The target is uncharacterized protein AF_1548 from Archaeoglobus fulgidus.

Target sequence: MARLLEEHGFETKTNVIVQGNCVEQEIDVVAERDGERYMIECKFHNIPVYTGLKEAMYTYARFLDVEKHGFTQPWIFTNTKFSEEAKKYAGCVGIKLTGWSYPEKEGIEVLLESKGLYPITILRIDKEVLDELVRAGLVFCRDVVSAGEEKLREIGLSAKKAREVIAEAKKVIG

Starting minibinder sequence: DISEKMYLLYPIHEVFYVSGDKEAEQKFLNEIKEYYGLKTDEEALKFADDVINIVREYVYAKHQ

Predicted complex (target, then binder):
């Protein structure tokens, strides 16, 4: 999540503990850009369930506890979708939402794709090559392209395989 | 719809390829088994592999 926001020009900190007016709050991501300081809650689901009204209301209550400490807006990110009730509530109280295909043309998939943040697991490459990339911390297609042939050779790939992997990554990210 | 499978690509990647956290892997498998009515960890792992393959074919076709 923080990687995605930084690719889009935000300054980020993760897992931040803030003393609220009432209690300590742990914030998944604090993001800053253009004088805005966002309290970000990440709802990452292993199954295609929606982020609902309860989560939106919980996030807003937490935002109210920390608002006086310089946060300008709460923001919820999910890899899935928001329920209609969550969207209505968020629109009413001023929660920024980013989910799959929401807002239109600004969904999380659009943000990820525009920066080439596809997992390398989708590449048509050998398992052995995939494992070497993961071991080296090159987990997105953008990482493979940015690393370049020399780096890939340093982690153990032949010149030919390094070029092939870069070509595959470029096909995916465009 | 391909959208549900694309949602799952990122948690599969994170859990099985980035974190190395066996507890998170088992939690993922248990959630998948319960949600999709699968009975074994092997079936859940095959489901995750099928998701990867389906998304791969979609992405390559999209960028052809």
């Amino acid at each position: 999540m923080a990687r995605l926001l930084e690719e889009h020009g935000f300054e980020t900190k993760t897992n931040v503990i803030v003393q609220g007016n009432c209690v300590e709050q742990e914030i998944d991501v604090v993001a800053e850009r253009d004088g805005e300081r966002y309290m970000i809650e990440c709802k990452f689901h292993n199954i295609p369930v929606y982020t609902g009204l309860k989560e939106a209301m919980y996030t807003y209550a937490r935002f109210l506890d920390v608002e006086k400490h310089g946060f300008t807006q709460p923001w919820i990110f999910t890899n899935t979708k928001f329920s209609e009730e969550a969207k209505k509530y968020a629109g009413c109280v001023g929660i920024k939402l980013t989910g799959w295909s929401y807002p239109e043309k600004e969904g999380i998939e659009v943000l990820l794709e525009s920066k080439g943040l596809y997992p390398i697991t989708i590449l048509r490459i050998d398992k052995e090559v995939l494992d070497e990339l993961v071991r080296a911390g090159l987990v997105f297609c953008r990482d493979v392209v940015s690393a370049g042939e020399e780096k890939l050779r340093e982690i153990g790939l032949s010149a030919k395989k390094a070029r092939e992997v870069i070509a595959e990554a470029k096909k995916v990210i465009g | 719809d391909i959208s549900e499978k694309m949602y799952l690509l990122y948690p599969i990647h994170e859990v099985f390829y980035v974190s190395g956290d066996k507890e998170a892997e088992q939690k993922f498998l248990n959630e998948i088994k319960e949600y999709y009515g699968l009975k074994t960890d092997e079936e859940a792992l095959k489901f995750a592999d099928d998701v990867i393959n389906i998304v791969r074919e979609y992405v390559y076709a999209k960028h052809q």

All structures and binding outcomes here are computed predictions, not measurements.

## Tyr10Phe

In the modelled complex, the Tyr10Phe mutant binds less favorably than the starting design, which remains the incumbent. On binder helix 1, either ring rests against target Leu112 and Pro119, but phenylalanine lacks the hydroxyl that hydrogen-bonds to the target's Leu117 backbone. That bond may help an aromatic ring fit here.

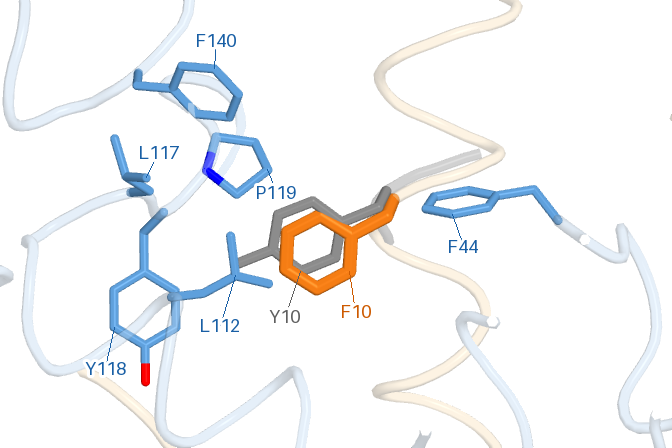
Tyr10Phe, with the old side chain gray, the new one orange, and target residues including Leu112, Leu117 and Pro119 blue. Here and below, any dashes link polar atoms that lie close in one sampled model; the text goes by what most predictions agree on, which may be fewer bonds.

## Tyr7Met

The prediction is that Tyr7Met strengthens binding, and this mutant becomes the incumbent. On helix 1, methionine keeps tyrosine's contacts with target Pro48, Thr80 and Trp100, trading packing and a backbone hydrogen bond with target Asn79 for contact with target Lys81. A flexible chain probably fits this patch better than a rigid ring.

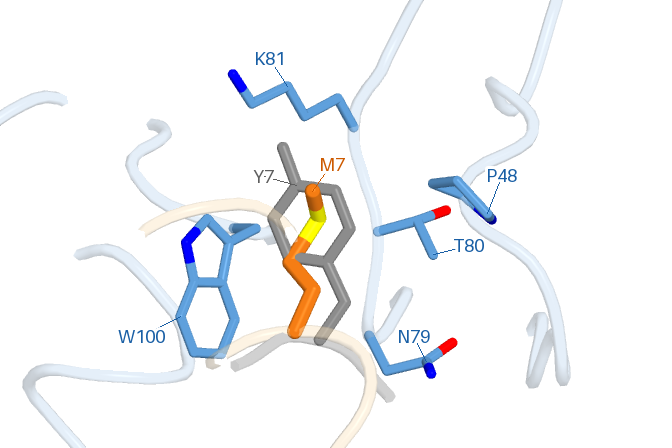
Tyr7Met among target Pro48, Asn79, Thr80, Lys81 and Trp100.

## Leu8Met

With Leu8Met in place, the target is predicted to be engaged about as well as by the incumbent, so leucine stays. This helix 1 leucine leans on target Ile47, whereas methionine only grazes target Asn46 and Pro48, suggesting that leucine's contact contributes little.

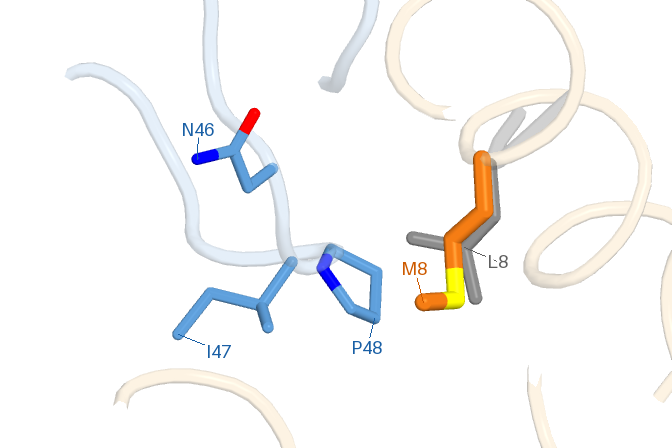
Leu8Met beside target Asn46, Ile47 and Pro48.

## Pro11Asn

For computed binding, Pro11Asn is neither a gain nor a loss, and proline is retained. This helix 1 proline lies against target Phe44 and Asn46. Asparagine keeps the latter contact and hydrogen-bonds to target Asn79 and the target's His45 and Asn46 backbones. The cost of shedding water, or contacts lost elsewhere, may offset these bonds.

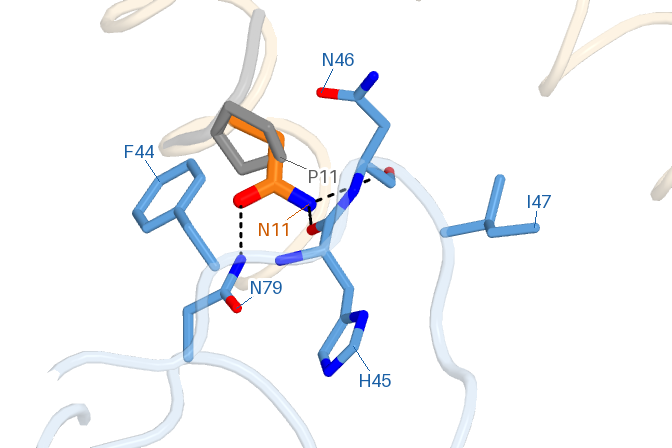
Pro11Asn near target Phe44, His45, Asn46 and Asn79.

## Glu4Ser

When you put Glu4Ser into the binder, predicted affinity holds, and the incumbent stands. Near the start of helix 1, both residues touch target Pro48, so glutamate's length and charge appear dispensable.

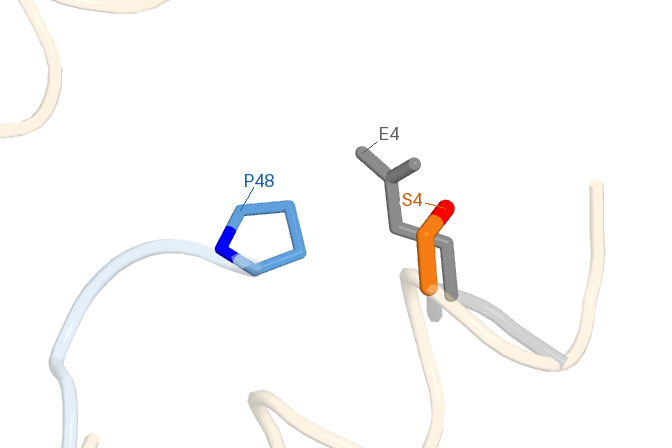
Glu4Ser next to target Pro48.

## Glu4Tyr

In the computed complex, the Glu4Tyr mutant binds less favorably than the incumbent and is dropped. Contact with target Pro48 persists, offering no local explanation. Elsewhere, binder Leu8 loses target Ile47 and binder His13 loses target Val139, so the bulky ring may shift how helix 1 sits.

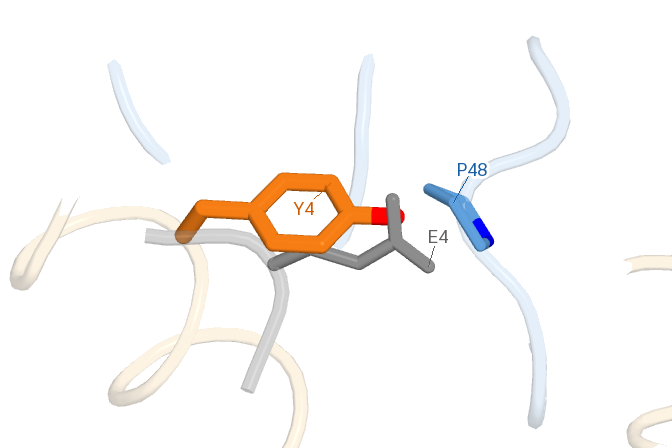
Glu4Tyr next to target Pro48.

## Tyr10Ile

Tyr10Ile is expected to leave binding about unchanged, so tyrosine stays. Isoleucine touches target Phe44, giving up the target's Trp100, Leu112 and Pro119 and the bond to its Leu117 backbone. That bond therefore seems not to be essential, and the contacts do not explain why isoleucine is tolerated when phenylalanine is not.

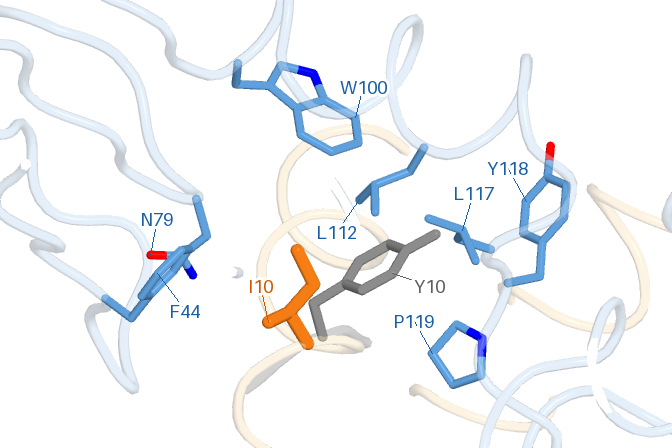
Tyr10Ile with target Phe44, Trp100, Leu112, Leu117 and Pro119.

## Met7Phe

With Met7Phe in place, the modelled binder engages the target worse than the incumbent does, and methionine is kept. Phenylalanine recreates the original tyrosine's contacts, regaining target Asn79 and losing target Lys81. Both aromatics trail methionine, which points to the ring, more than the hydroxyl, as the poor fit.

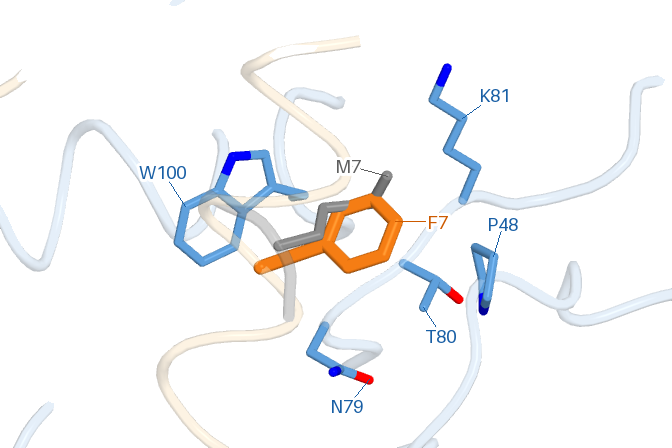
Met7Phe among target Pro48, Asn79, Thr80, Lys81 and Trp100.

## Leu9Phe

In terms of predicted binding, Leu9Phe is level with the incumbent and is not adopted. On helix 1, the ring keeps leucine's contacts with target Pro119 and Ile122 and also reaches target Thr121. Binder Tyr10 and His13 lose their bonds to the target backbone, perhaps cancelling the added packing.

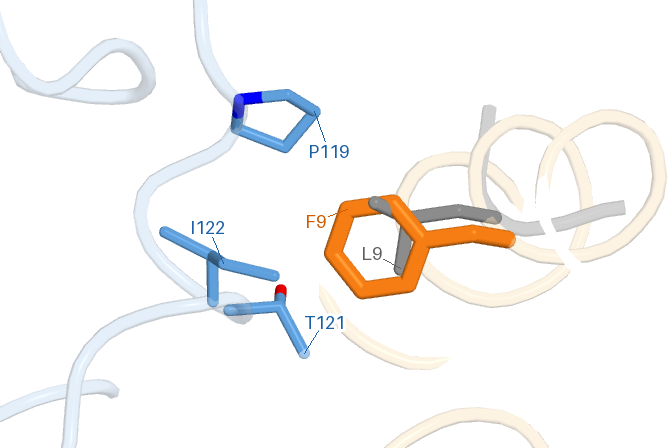
Leu9Phe beside target Pro119, Thr121 and Ile122.

## Glu4Leu

Putting Glu4Leu into the binder leaves computed affinity about where it is, so glutamate remains. Leucine meets target Pro48 just as glutamate does, and a more hydrophobic partner for that proline brings no apparent benefit.

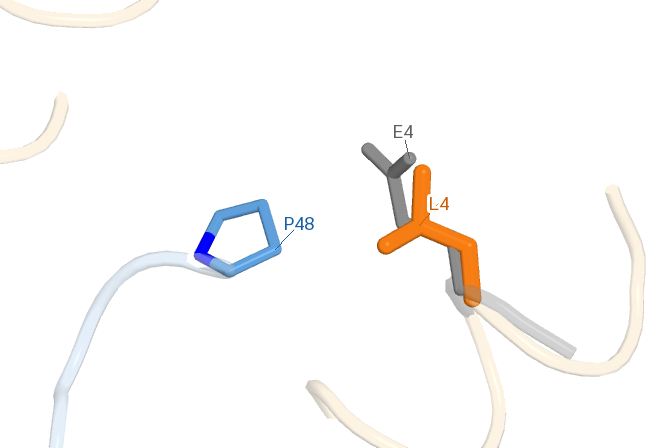
Glu4Leu next to target Pro48.

## Tyr35Arg

In the modelled complex, the Tyr35Arg mutant binds more favorably than the incumbent and replaces it. On helix 2, tyrosine lies against target Ile47 and Pro48. Arginine keeps the Ile47 contact and hydrogen-bonds to the Pro48 backbone. Its long chain plausibly preserves packing while delivering a donor to the target's carbonyl oxygen.

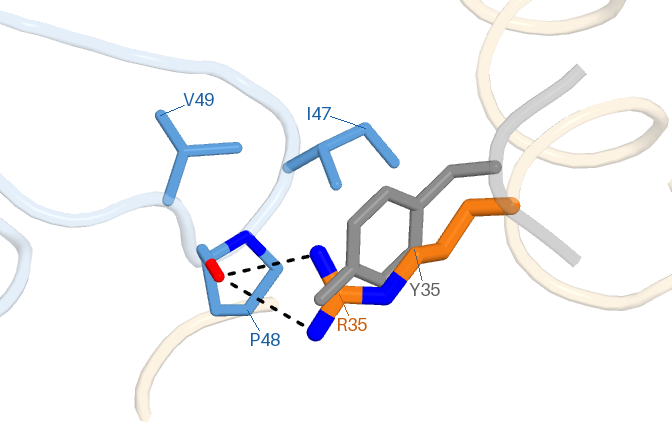
Tyr35Arg alongside target Ile47, Pro48 and Val49.

## Tyr10Trp

The expectation is that Tyr10Trp weakens binding, so it is set aside. Tryptophan retains target Leu112, Pro119 and Phe140 and adds target Trp100 and Tyr118, but forfeits the bond to the target's Leu117 backbone. Binder His13 also loses its bond to target Val139. As with phenylalanine, a ring without tyrosine's hydroxyl seems ill suited here, despite the broader contact.

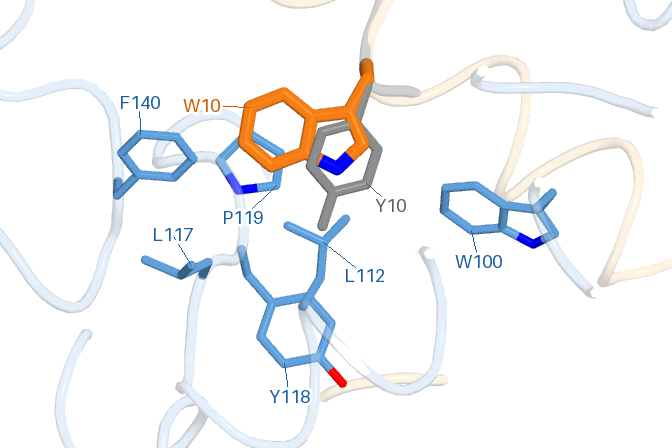
Tyr10Trp amid target Trp100, Leu112, Leu117, Tyr118, Pro119 and Phe140.

## His13Gln

With His13Gln in place, the target is predicted to be engaged better, and the mutation is carried forward. Like histidine, this helix 1 glutamine touches target Pro119 and Thr121 and bonds to the target's Val139 backbone. It gives up packing against that valine but adds hydrogen bonds to the target's Ile120 and Thr121 backbones and Thr121 side chain. The flexible amide, both donor and acceptor, likely matches these polar groups better than the ring.

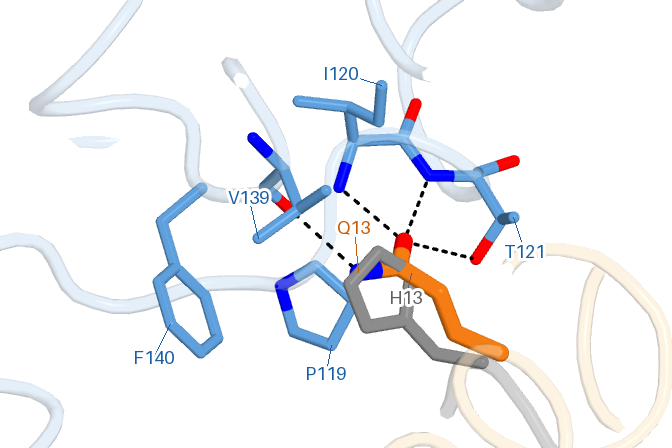
His13Gln with target Pro119, Ile120, Thr121 and Val139.

## Arg56Ile

For modelled binding, Arg56Ile is a step backward from the incumbent, and arginine stays. On helix 3, both residues contact target Ile122 and Arg124, but isoleucine cannot replace arginine's hydrogen bonds to the target's Thr121 and Ile122 backbones. Their loss is the likely cost.

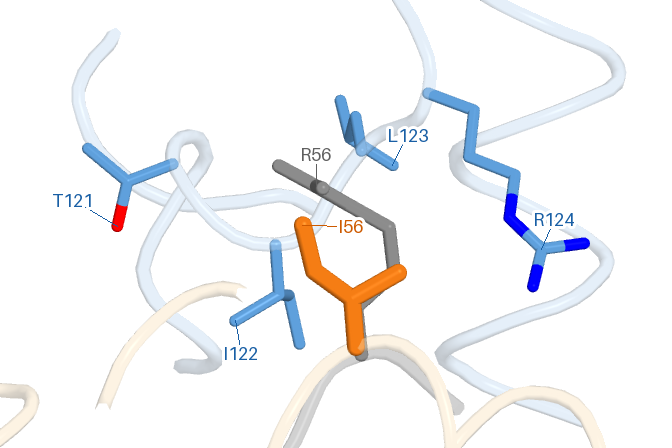
Arg56Ile facing target Thr121, Ile122, Leu123 and Arg124.

## Tyr17Val

When Tyr17Val goes into the binder, predicted affinity holds, leaving the incumbent in place. On helix 1, valine still touches target Thr121 but lacks tyrosine's reach to target Leu130, a contact that appears to matter little.

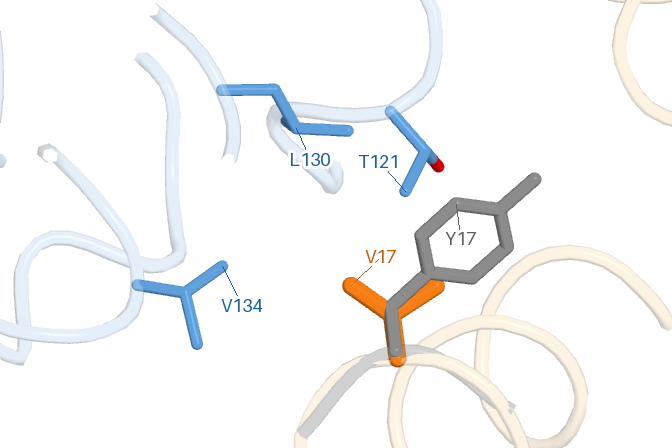
Tyr17Val near target Thr121, Leu130 and Val134.

## Lys62Tyr

In the computed complex, the Lys62Tyr mutant binds about as favorably as the incumbent and is not kept. Near the end of helix 3, lysine only brushes target Glu113 and tyrosine finds no lasting partner, so little seems to be at stake.

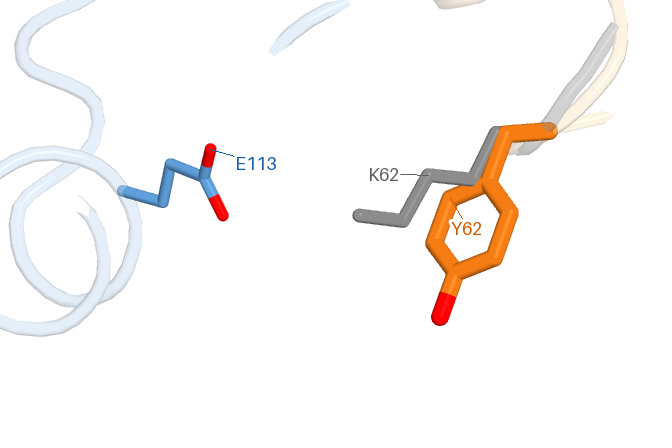
Lys62Tyr with target Glu113.

## What the predictions favor

The best design combines Tyr7Met, Tyr35Arg and His13Gln. It is predicted to bind far better than the starting design, with a confidently modelled interface.

Final sequence: DISEKMMLLYPIQEVFYVSGDKEAEQKFLNEIKERYGLKTDEEALKFADDVINIVREYVYAKHQ

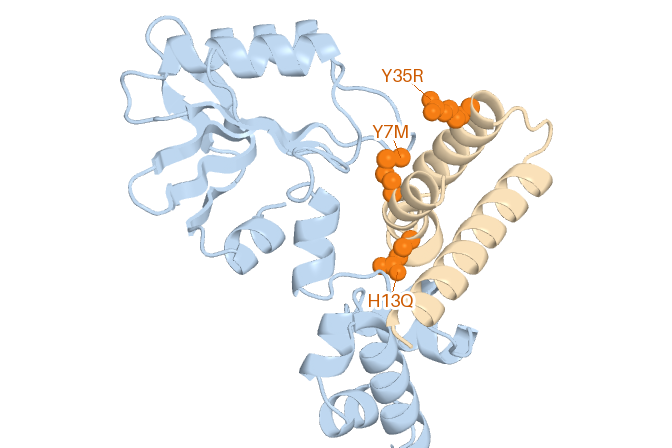
The whole final complex, with the target pale blue, the binder pale orange, and the mutated side chains as orange spheres.

The predictions chiefly favor side chains that hydrogen-bond to the target's backbone while packing beside it. Binder position 13 prefers glutamine's amide for target Ile120, Thr121 and Val139. Binder positions 35 and 56 prefer arginine, a long donor, for target Pro48 and for target Thr121 and Ile122, respectively. At binder position 7, flexible methionine suits target Pro48, Thr80 and Trp100. At binder position 10, tyrosine is the preferred ring, reaching the target's Leu117 backbone, although isoleucine is tolerated.

Binder Glu57 forms a salt bridge with target Arg124, and binder Tyr60 and His63 lie against target Val172, but their importance is untested. Binder positions 8, 9, 11, 17 and 62 each accept the alternative tried without gain, so extra contacts alone do not assure better predicted binding.

The predictions argue against tyrosine or phenylalanine at binder position 7, phenylalanine or tryptophan at 10, tyrosine at the otherwise tolerant position 4, and trading the donor at 56 for nonpolar isoleucine.